The binder covers a run of β-strands on its target, a VOC domain-containing protein from the Terrabacteria group, and reaches onto a neighboring stretch made mostly of loop. This surface has an aromatic and hydrophobic center with charged side chains around it.

Target sequence: MTGAAVPPPPQVWPTLRARDARSLIAFLVEAFGFEATAVYADGDRVMHAELAWPPGGGVMLGSAKDPAEGGQDPWPLRPGAFGAYVVTDDPDGLFRRAVGAGAEVTAEPHDTDYGSRDFAVRDPEGNHWSFGTYRGEPRRP

Starting minibinder, 64 residues: MRRRRNAPRIYITPSGRVVEVDPNGPLPRPISEEEAERKVEELGLDLFETYEDEDGNLEDRYIR

The two are predicted to dock like this:
């Protein structure tokens, strides 16, 4: 019997900060199809969120801490400086979805000379997202 | 008047886990139900439940 096609939990969680984290979460869900699996917030301040990529993988994010507030920030990451490559089996369909949700196009869908079909966009915070069919070099046994 | 925005909160997640979330900490910390009850009673921490609404969105509600 095959189990459900739920991938194993991610073992690596890229992390980003957002100036308007609730809006960024909504955008990543609507534009790309991420699934928000945890959102811990106090009003508009998102202390921690986890977004799964349904085929496997995910990211964590939270609100950027205002430097004037003081205190420690264990993730002192600059909003807008994040970049990721995400695997998709349908880059053209995903591209239309992303544009429909207001993503800023930086590369339209195109075939690369290394056997991937890719596109790239920026989210409203200025982070860079590339999507494509390339799955990486297989792990050696 | 400043609220206790630096105080941790305790959430019961949709999977039934109990986590303590510190606004200044790096990650949610899983805690036992006994520890959660103790912290709510002794430290006055707020307890929330995170649930999935009918559209699949995560929402929270205050418990006590």
């Amino acid at each position: 019997m095959t189990g459900a096609a739920v991938p194993p939990p991610p073992q690596v969680w890229p992390t980003l900060r957002a100036r308007d984290a609730r809006s960024l979460i909504a955008f990543l869900v609507e534009a790309f199809g991420f699934e928000a699996t945890a959102v811990y917030a106090d009003g508009d301040r998102v202390m921690h969120a986890e977004l799964a990529w349904p085929p496997g993988g995910g990211v964590m994010l939270g609100s950027a801490k205002d430097p004037a507030e003081g205190g420690q920030d264990p993730w002192p990451l600059r909003p807008g400086a994040f970049g990721a490559y995400v695997v998709t089996d349908d880059p053209d369909g995903l591209f239309r979805r992303a544009v429909g949700a207001g993503a800023e196009v930086t590369a339209e869908p195109h075939d690369t000379d290394y056997g991937s079909r890719d596109f790239a966009v920026r989210d409203p915070e200025g982070n860079h997202w590339s999507f494509g069919t390339y799955r990486g070099e297989p792990r050696r046994p | 008047m400043r609220r206790r925005r630096n105080a941790p909160r305790i959430y019961i997640t949709p999977s039934g886990r109990v986590v303590e979330v510190d606004p200044n900490g790096p990650l949610p910390r899983p805690i036992s139900e006994e520890e959660a009850e103790r912290k709510v009673e002794e430290l006055g921490l707020d307890l929330f439940e995170t649930y999935e609404d009918e559209d699949g969105n995560l929402e929270d509600r205050y418990i006590r």

The target's Tyr40 and Met47 form that center, covered by binder residues including Tyr11, Val21 and Pro28. The target strands also present Asp42 and Arg45, and the neighboring stretch offers Lys65, Pro74 and Trp75. All structures and binding outcomes here are computational estimates, and none has been measured. Each mutant is made from and compared with the baseline, the best design so far.

## Leu58 to Tyr

Replacing the binder's Leu58 with Tyr leaves predicted affinity about the same. From the fourth strand, leucine rests on target Thr37 and Ala38. Tyrosine lies against Ala36, Thr37 and Val39 and adds hydrogen bonds to the target backbone. The extra contacts bring no clear gain, and the starting design remains the baseline.

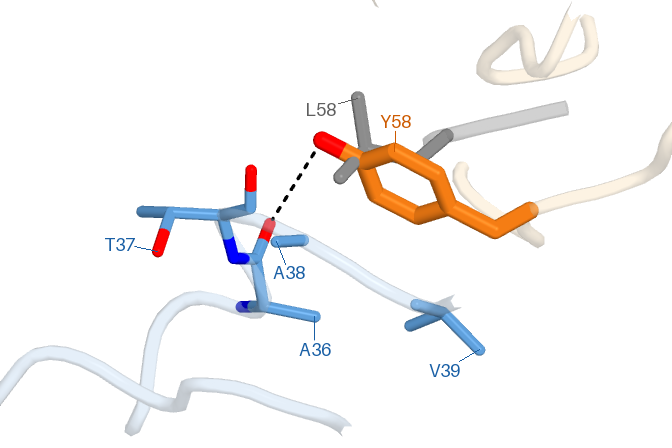
Binder Leu58 to Tyr, with the old side chain in gray, the new one in orange, and target Ala36, Thr37, Ala38 and Val39 in blue. In every panel, a dashed line is a polar contact in that particular model; the discussion ignores those that don't recur across predictions.

## Pro28 to Gln

Binder Pro28 to Gln is computed to be unfavorable. This loop proline sits against target Tyr40 and His48, whereas the mutant cannot be placed reliably on the target. A flexible, polar glutamine may supply neither the packing nor the backbone restraint of the ring.

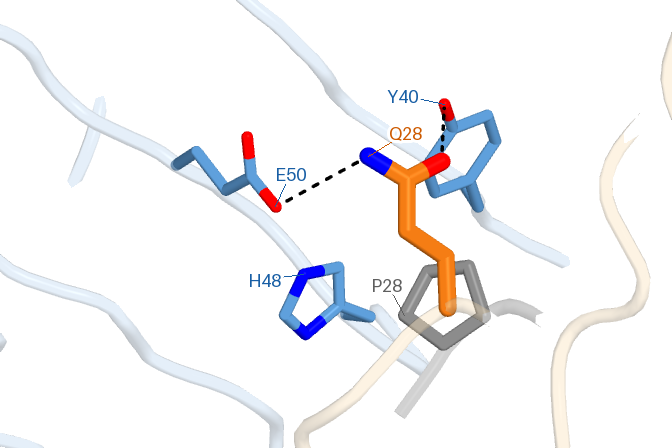
Binder Pro28 to Gln, with target Tyr40, His48 and Glu50.

## Asp22 to Ile and Leu27 to Phe

Predicted affinity decreases when the binder loop takes both Asp22 to Ile and Leu27 to Phe. In the baseline, Asp22 has no stable partner on the target, and Leu27 meets target Met60. The mutant's binding position is uncertain, so its contacts cannot tell us which substitution is responsible.

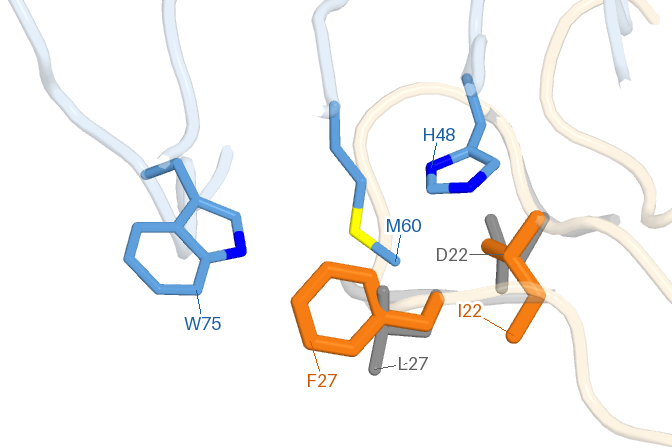
Binder Leu27 to Phe and Asp22 to Ile, with target His48, Met60 and Trp75.

## Asn24 to Asp and Asp60 to Ser

With Asn24 to Asp and Asp60 to Ser in the binder, predicted affinity increases greatly. In the loop, Asn24's hydrogen bond to target Lys65 becomes a salt bridge, and the aspartate also contacts target Gly71 and hydrogen-bonds to the backbone of Gln72. On the fourth strand, Asp60 only grazes target Ala41, while serine fits against it and hydrogen-bonds to its backbone.

Both changes make chemical sense: a carboxylate complements lysine, and a small hydroxyl is easier to bury against a strand than a charge. They arrive together, so the credit cannot be divided. Both are carried forward in the new baseline.

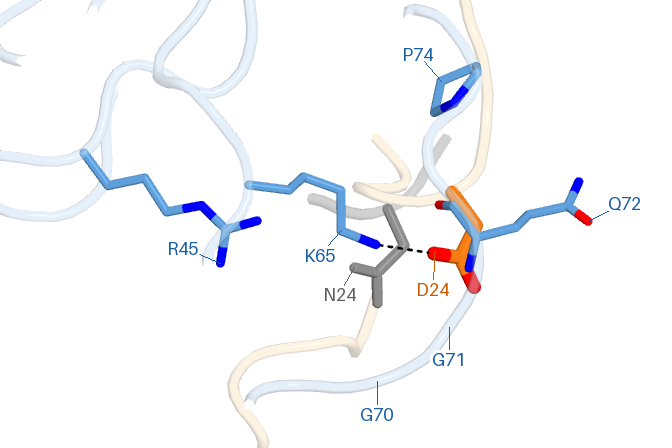
Binder Asn24 to Asp, with target residues including Lys65, Gly71 and Gln72.

## Arg5 to Leu and Arg9 to Ile

The binder pair Arg5 to Leu and Arg9 to Ile is computed to be unfavorable. Loop residue 5 loses the hydrogen bond from its backbone to target Arg45. On the first strand, Ile9 still touches target Met47 and Asp42 but cannot reproduce arginine's salt bridge to the latter. Either polar loss could contribute.

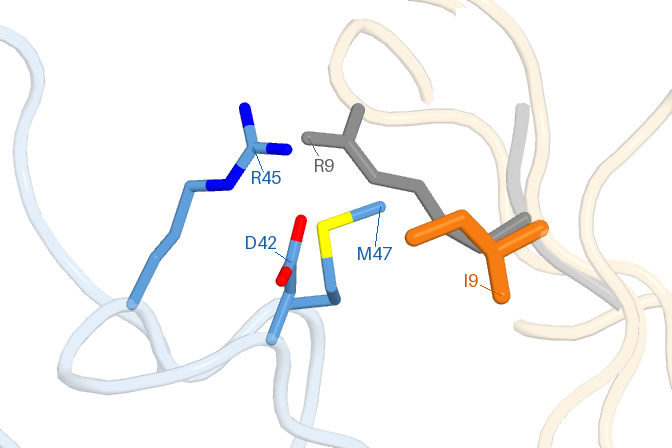
Binder Arg9 to Ile, with target Asp42, Arg45 and Met47.

## Glu33 to Pro

Glu33 to Pro, in the binder's helix, is computed to be neutral. Neither side chain makes a lasting contact with the target, which fits the lack of effect. The baseline keeps its glutamate.

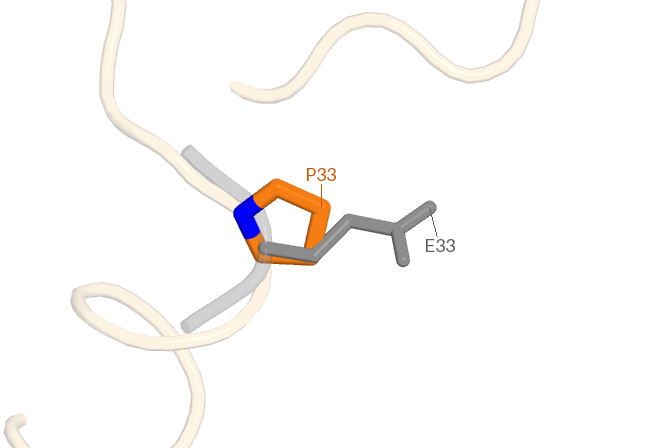
Binder Glu33 to Pro, with no target residue near enough to be drawn.

## Asp24 to Ile

Changing binder Asp24 to Ile decreases predicted affinity sharply. Isoleucine leans on target Pro74 but gives up the Lys65 salt bridge, the Gly71 contact and the hydrogen bond to the Gln72 backbone. This single substitution suggests that hydrophobic packing is a poor exchange for charge pairing at this part of the target.

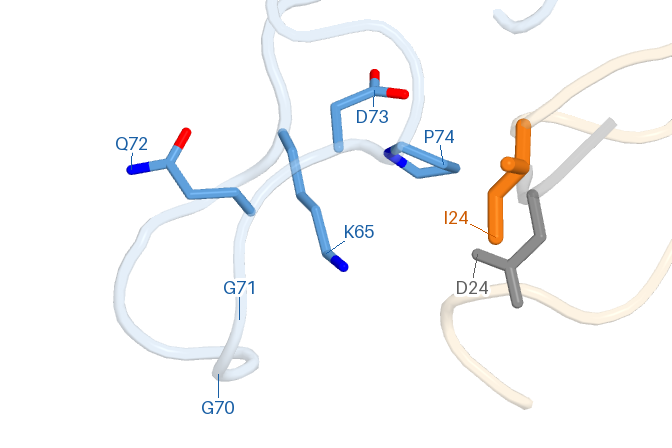
Binder Asp24 to Ile, with target residues including Lys65, Gly71, Gln72 and Pro74.

## Tyr11 to Phe and Pro26 to Met

Together, binder Tyr11 to Phe and Pro26 to Met are computed to be unfavorable. On the first strand, phenylalanine stays against target Tyr40 and Ala41 and adds Met47, but has no hydroxyl to bond to the Ala41 backbone. In the loop, Met26 meets target Pro74 as proline does, while binder Asp24 trades target Gly71 and Gln72 for Pro74. The missing hydroxyl is a plausible cost, though this mutant does not isolate it.

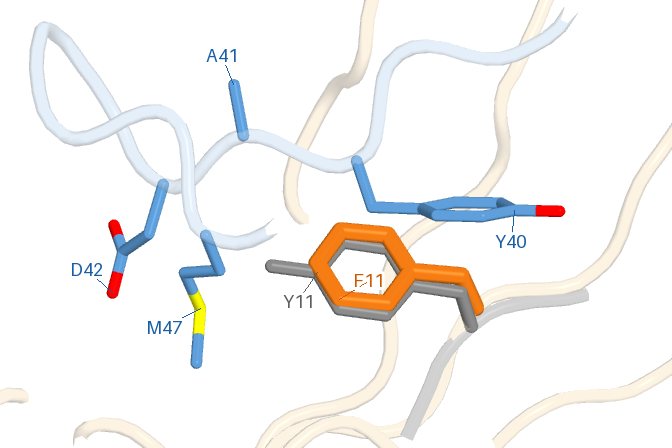
Binder Tyr11 to Phe, with target Tyr40, Ala41, Asp42 and Met47.

## Phe48 to Ile

Phe48 to Ile, on the binder's third strand, is computed to be strongly unfavorable. The ring lies against target Asp42, whereas isoleucine only brushes Ala41. Binder Tyr62 gains a hydrogen bond to target Asp42, but binder Asp24 and Leu58 lose their contacts with target Gln72 and Ala36, respectively. The shorter, branched side chain probably cannot fill the space the ring occupies.

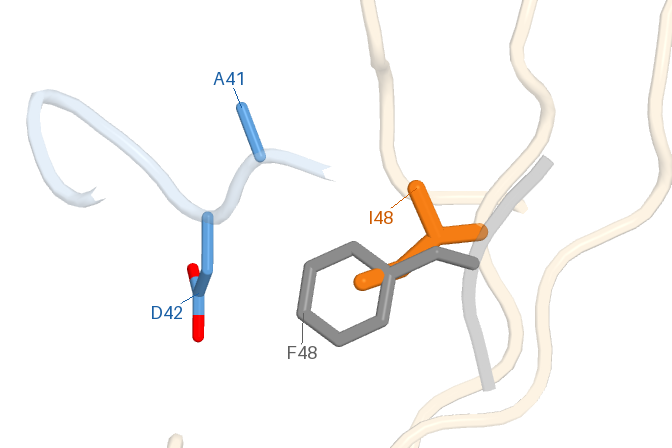
Binder Phe48 to Ile, with target Ala41 and Asp42.

## Thr50 to Leu

Predicted affinity decreases with Thr50 to Leu, on the same binder strand. Both side chains touch target Tyr40. Nearby, binder Leu58 loses its packing with target Ala36 and Val39, while binder Ser60 gains a hydrogen bond to the Val39 backbone. The larger leucine may disturb how the neighboring strand sits.

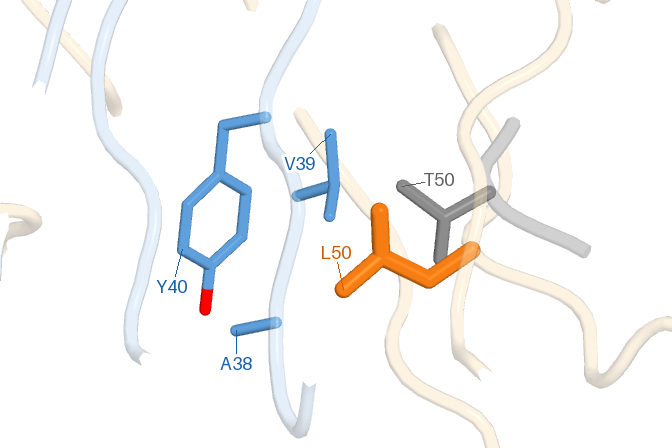
Binder Thr50 to Leu, with target Ala38, Val39 and Tyr40.

## Pro26 to Met and Pro30 to Glu

Combining Pro26 to Met and Pro30 to Glu in the binder loop leaves predicted affinity essentially unchanged, and neither is kept. Residue 26 exchanges target Pro74 for Trp75, and its backbone bonds to target His48. Residue 30 has no consistent target contact in either form.

Binder Asp24 again lets go of target Gly71 and Gln72 while holding Lys65, this time without a net penalty. That hints that the salt bridge is its more important interaction, and that Tyr11 to Phe contributes to the loss in the earlier Met26 mutant.

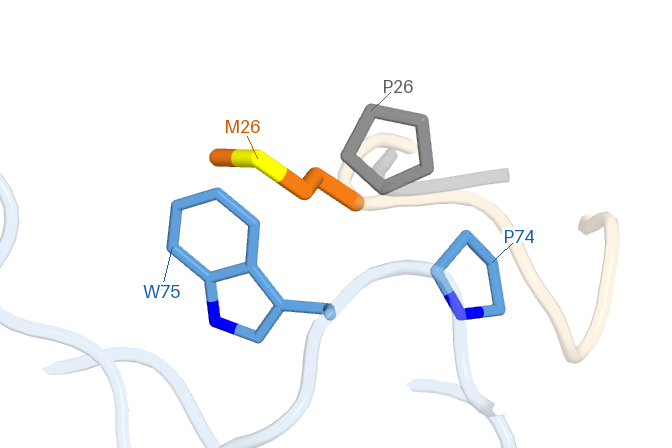
Binder Pro26 to Met, with target Pro74 and Trp75.

## Asn6 to Asp and Pro26 to Met

When binder Asn6 to Asp accompanies Pro26 to Met, predicted affinity decreases. Loop residue Asn6 hydrogen-bonds to target Lys65, but aspartate finds no steady partner despite its complementary charge. Met26 leaves target Pro74 to spread over Thr15, Arg17, Leu61 and Trp75, with its backbone bonded to His48. The loss at position 6 may be the cost, but the methionine also sits differently here, so the cause stays open.

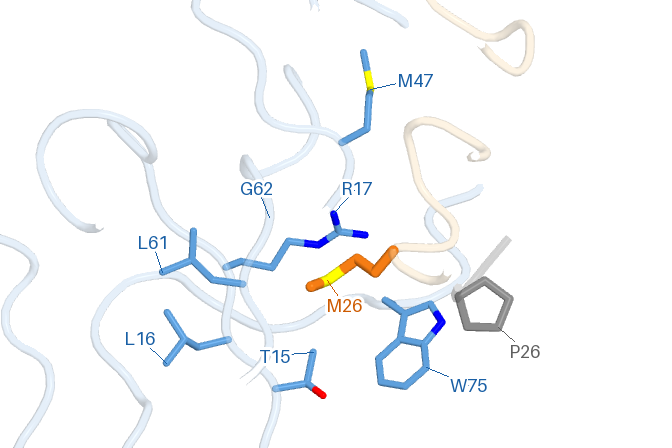
Binder Pro26 to Met, with target residues including Thr15, Arg17, Leu61 and Trp75.

## Asp24 to Ala and Phe48 to Ile

The mutant carrying Asp24 to Ala and Phe48 to Ile shows a large decrease in predicted affinity. Alanine loses target Lys65, Gly71 and Gln72 and scarcely reaches Pro74, while isoleucine again gives up the packing on target Asp42. Phe48 to Ile is very costly alone, so alanine's share cannot be read from this result.

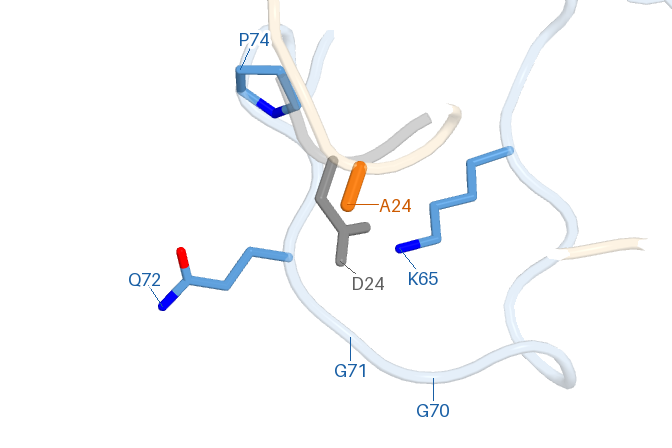
Binder Asp24 to Ala, with target Lys65, Gly70, Gly71, Gln72 and Pro74.

## Tyr11 to Leu and Phe48 to Leu

Binder Tyr11 to Leu with Phe48 to Leu is computed to be highly unfavorable. Leu11 retains target Tyr40 but loses both the packing and the hydrogen bond at Ala41. Leu48 falls short of target Asp42, and new contacts to that residue from binder Tyr62 do not rescue the mutant. The result fits a need for aromatic reach at one or both positions.

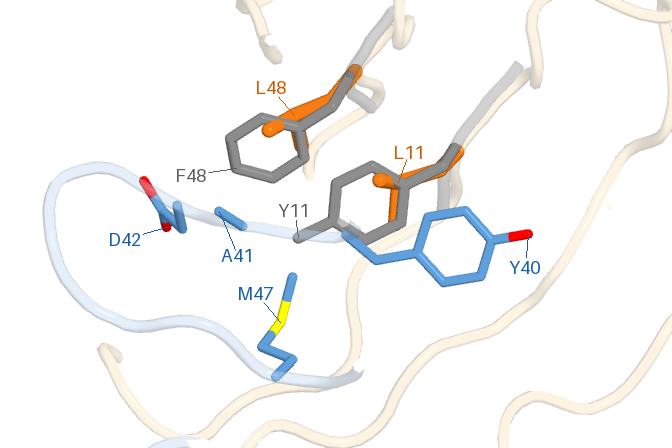
Binder Tyr11 to Leu and Phe48 to Leu, with target Tyr40, Ala41, Asp42 and Met47.

## Val19 to Leu

Predicted affinity holds roughly steady with Val19 to Leu on the binder's second strand. Either side chain rests against target Tyr40, so the site appears to accept a slightly larger aliphatic group without benefiting from it. Valine stays in the baseline.

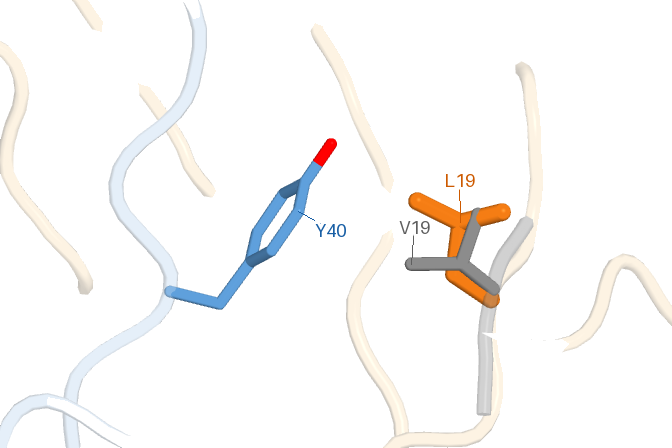
Binder Val19 to Leu, with target Tyr40.

## Gly25 to Tyr

Gly25 to Tyr, in the binder loop, is computed to be favorable. Glycine and tyrosine both make only glancing contact with target Pro74, so direct contacts do not explain the gain. Binder Pro26 regains target Trp75, perhaps through a change in loop shape, but that contact also appears in mutants that do not improve. Tyr25 joins Asp24 and Ser60 in the baseline.

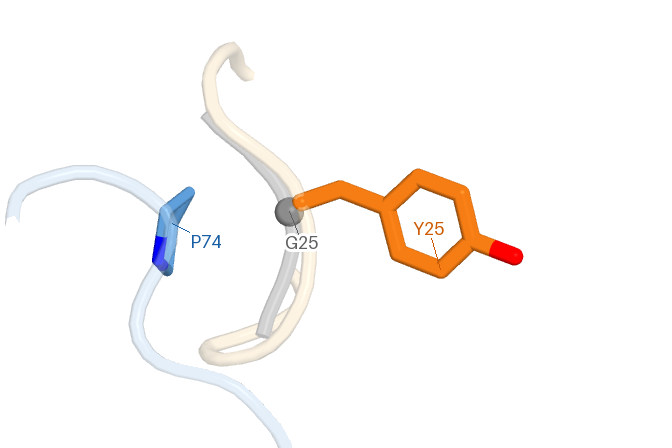
Binder Gly25 to Tyr, with target Pro74.

## Tyr11 to Val and Pro28 to Trp

With binder Tyr11 to Val and Pro28 to Trp, predicted affinity decreases steeply. Both original residues touch target Tyr40, with Tyr11 also bonded to the target's Ala41 backbone and Pro28 against its His48. The mutant has no dependable modelled position. Shrinking one side chain and enlarging the other may spoil the fit around Tyr40, though their effects cannot be separated.

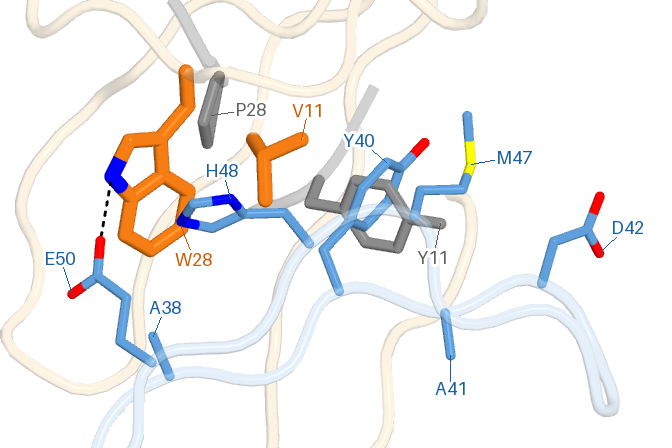
Binder Pro28 to Trp and Tyr11 to Val, with target residues including Tyr40, Ala41, Met47 and His48.

## Arg9 to Gln

Binder Arg9 to Gln is computed to be unfavorable. Glutamine keeps the contact with target Met47 and removes a positive charge near target Arg45, but the salt bridge to Asp42 becomes a hydrogen bond. The ion pair seems to be worth more than the nearby repulsion costs, which also fits the Ile9 mutant.

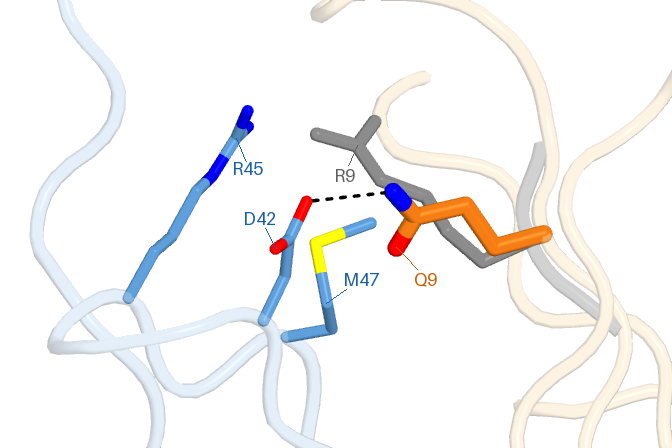
Binder Arg9 to Gln, with target Asp42, Arg45 and Met47.

## The final design and what the target wants

The best design carries Asn24 to Asp, Gly25 to Tyr and Asp60 to Ser. Its predicted affinity is far above that of the start, and its interface is modelled with confidence.

Final sequence: MRRRRNAPRIYITPSGRVVEVDPDYPLPRPISEEEAERKVEELGLDLFETYEDEDGNLESRYIR

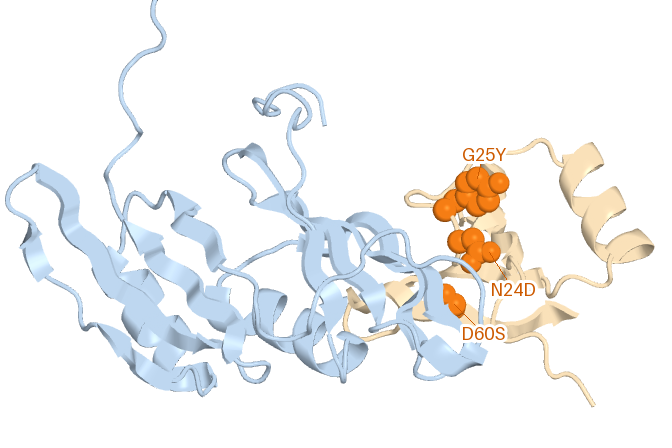
The whole final complex, with the target in pale blue, the binder in pale orange and the side chains that differ from the start as orange spheres.

The predictions favor a closely fitted cover over target Tyr40 and Met47, supplied by binder Tyr11, Val19, Val21, Pro23, Pro28 and Thr50. Tyrosine appears to suit position 11 because it both packs and reaches the target's Ala41 backbone. Proline is preferred at 28, the compact threonine at 50, and an aromatic ring at 48, against target Asp42. Binder positions 19 and 58 tolerate the larger side chains tried.

Around that center, the predictions favor matched charges, with binder Asp24 facing target Lys65 and binder Arg9 facing target Asp42. A small hydroxyl at binder position 60 fits the target backbone, although its benefit is never tested alone, and tyrosine is favored at 25 for reasons the contacts leave unclear. The changes to avoid are removing those salt bridges, trading the aromatics at 11 and 48 for aliphatic side chains, and replacing Pro28. Added contacts alone are no assurance of higher predicted affinity.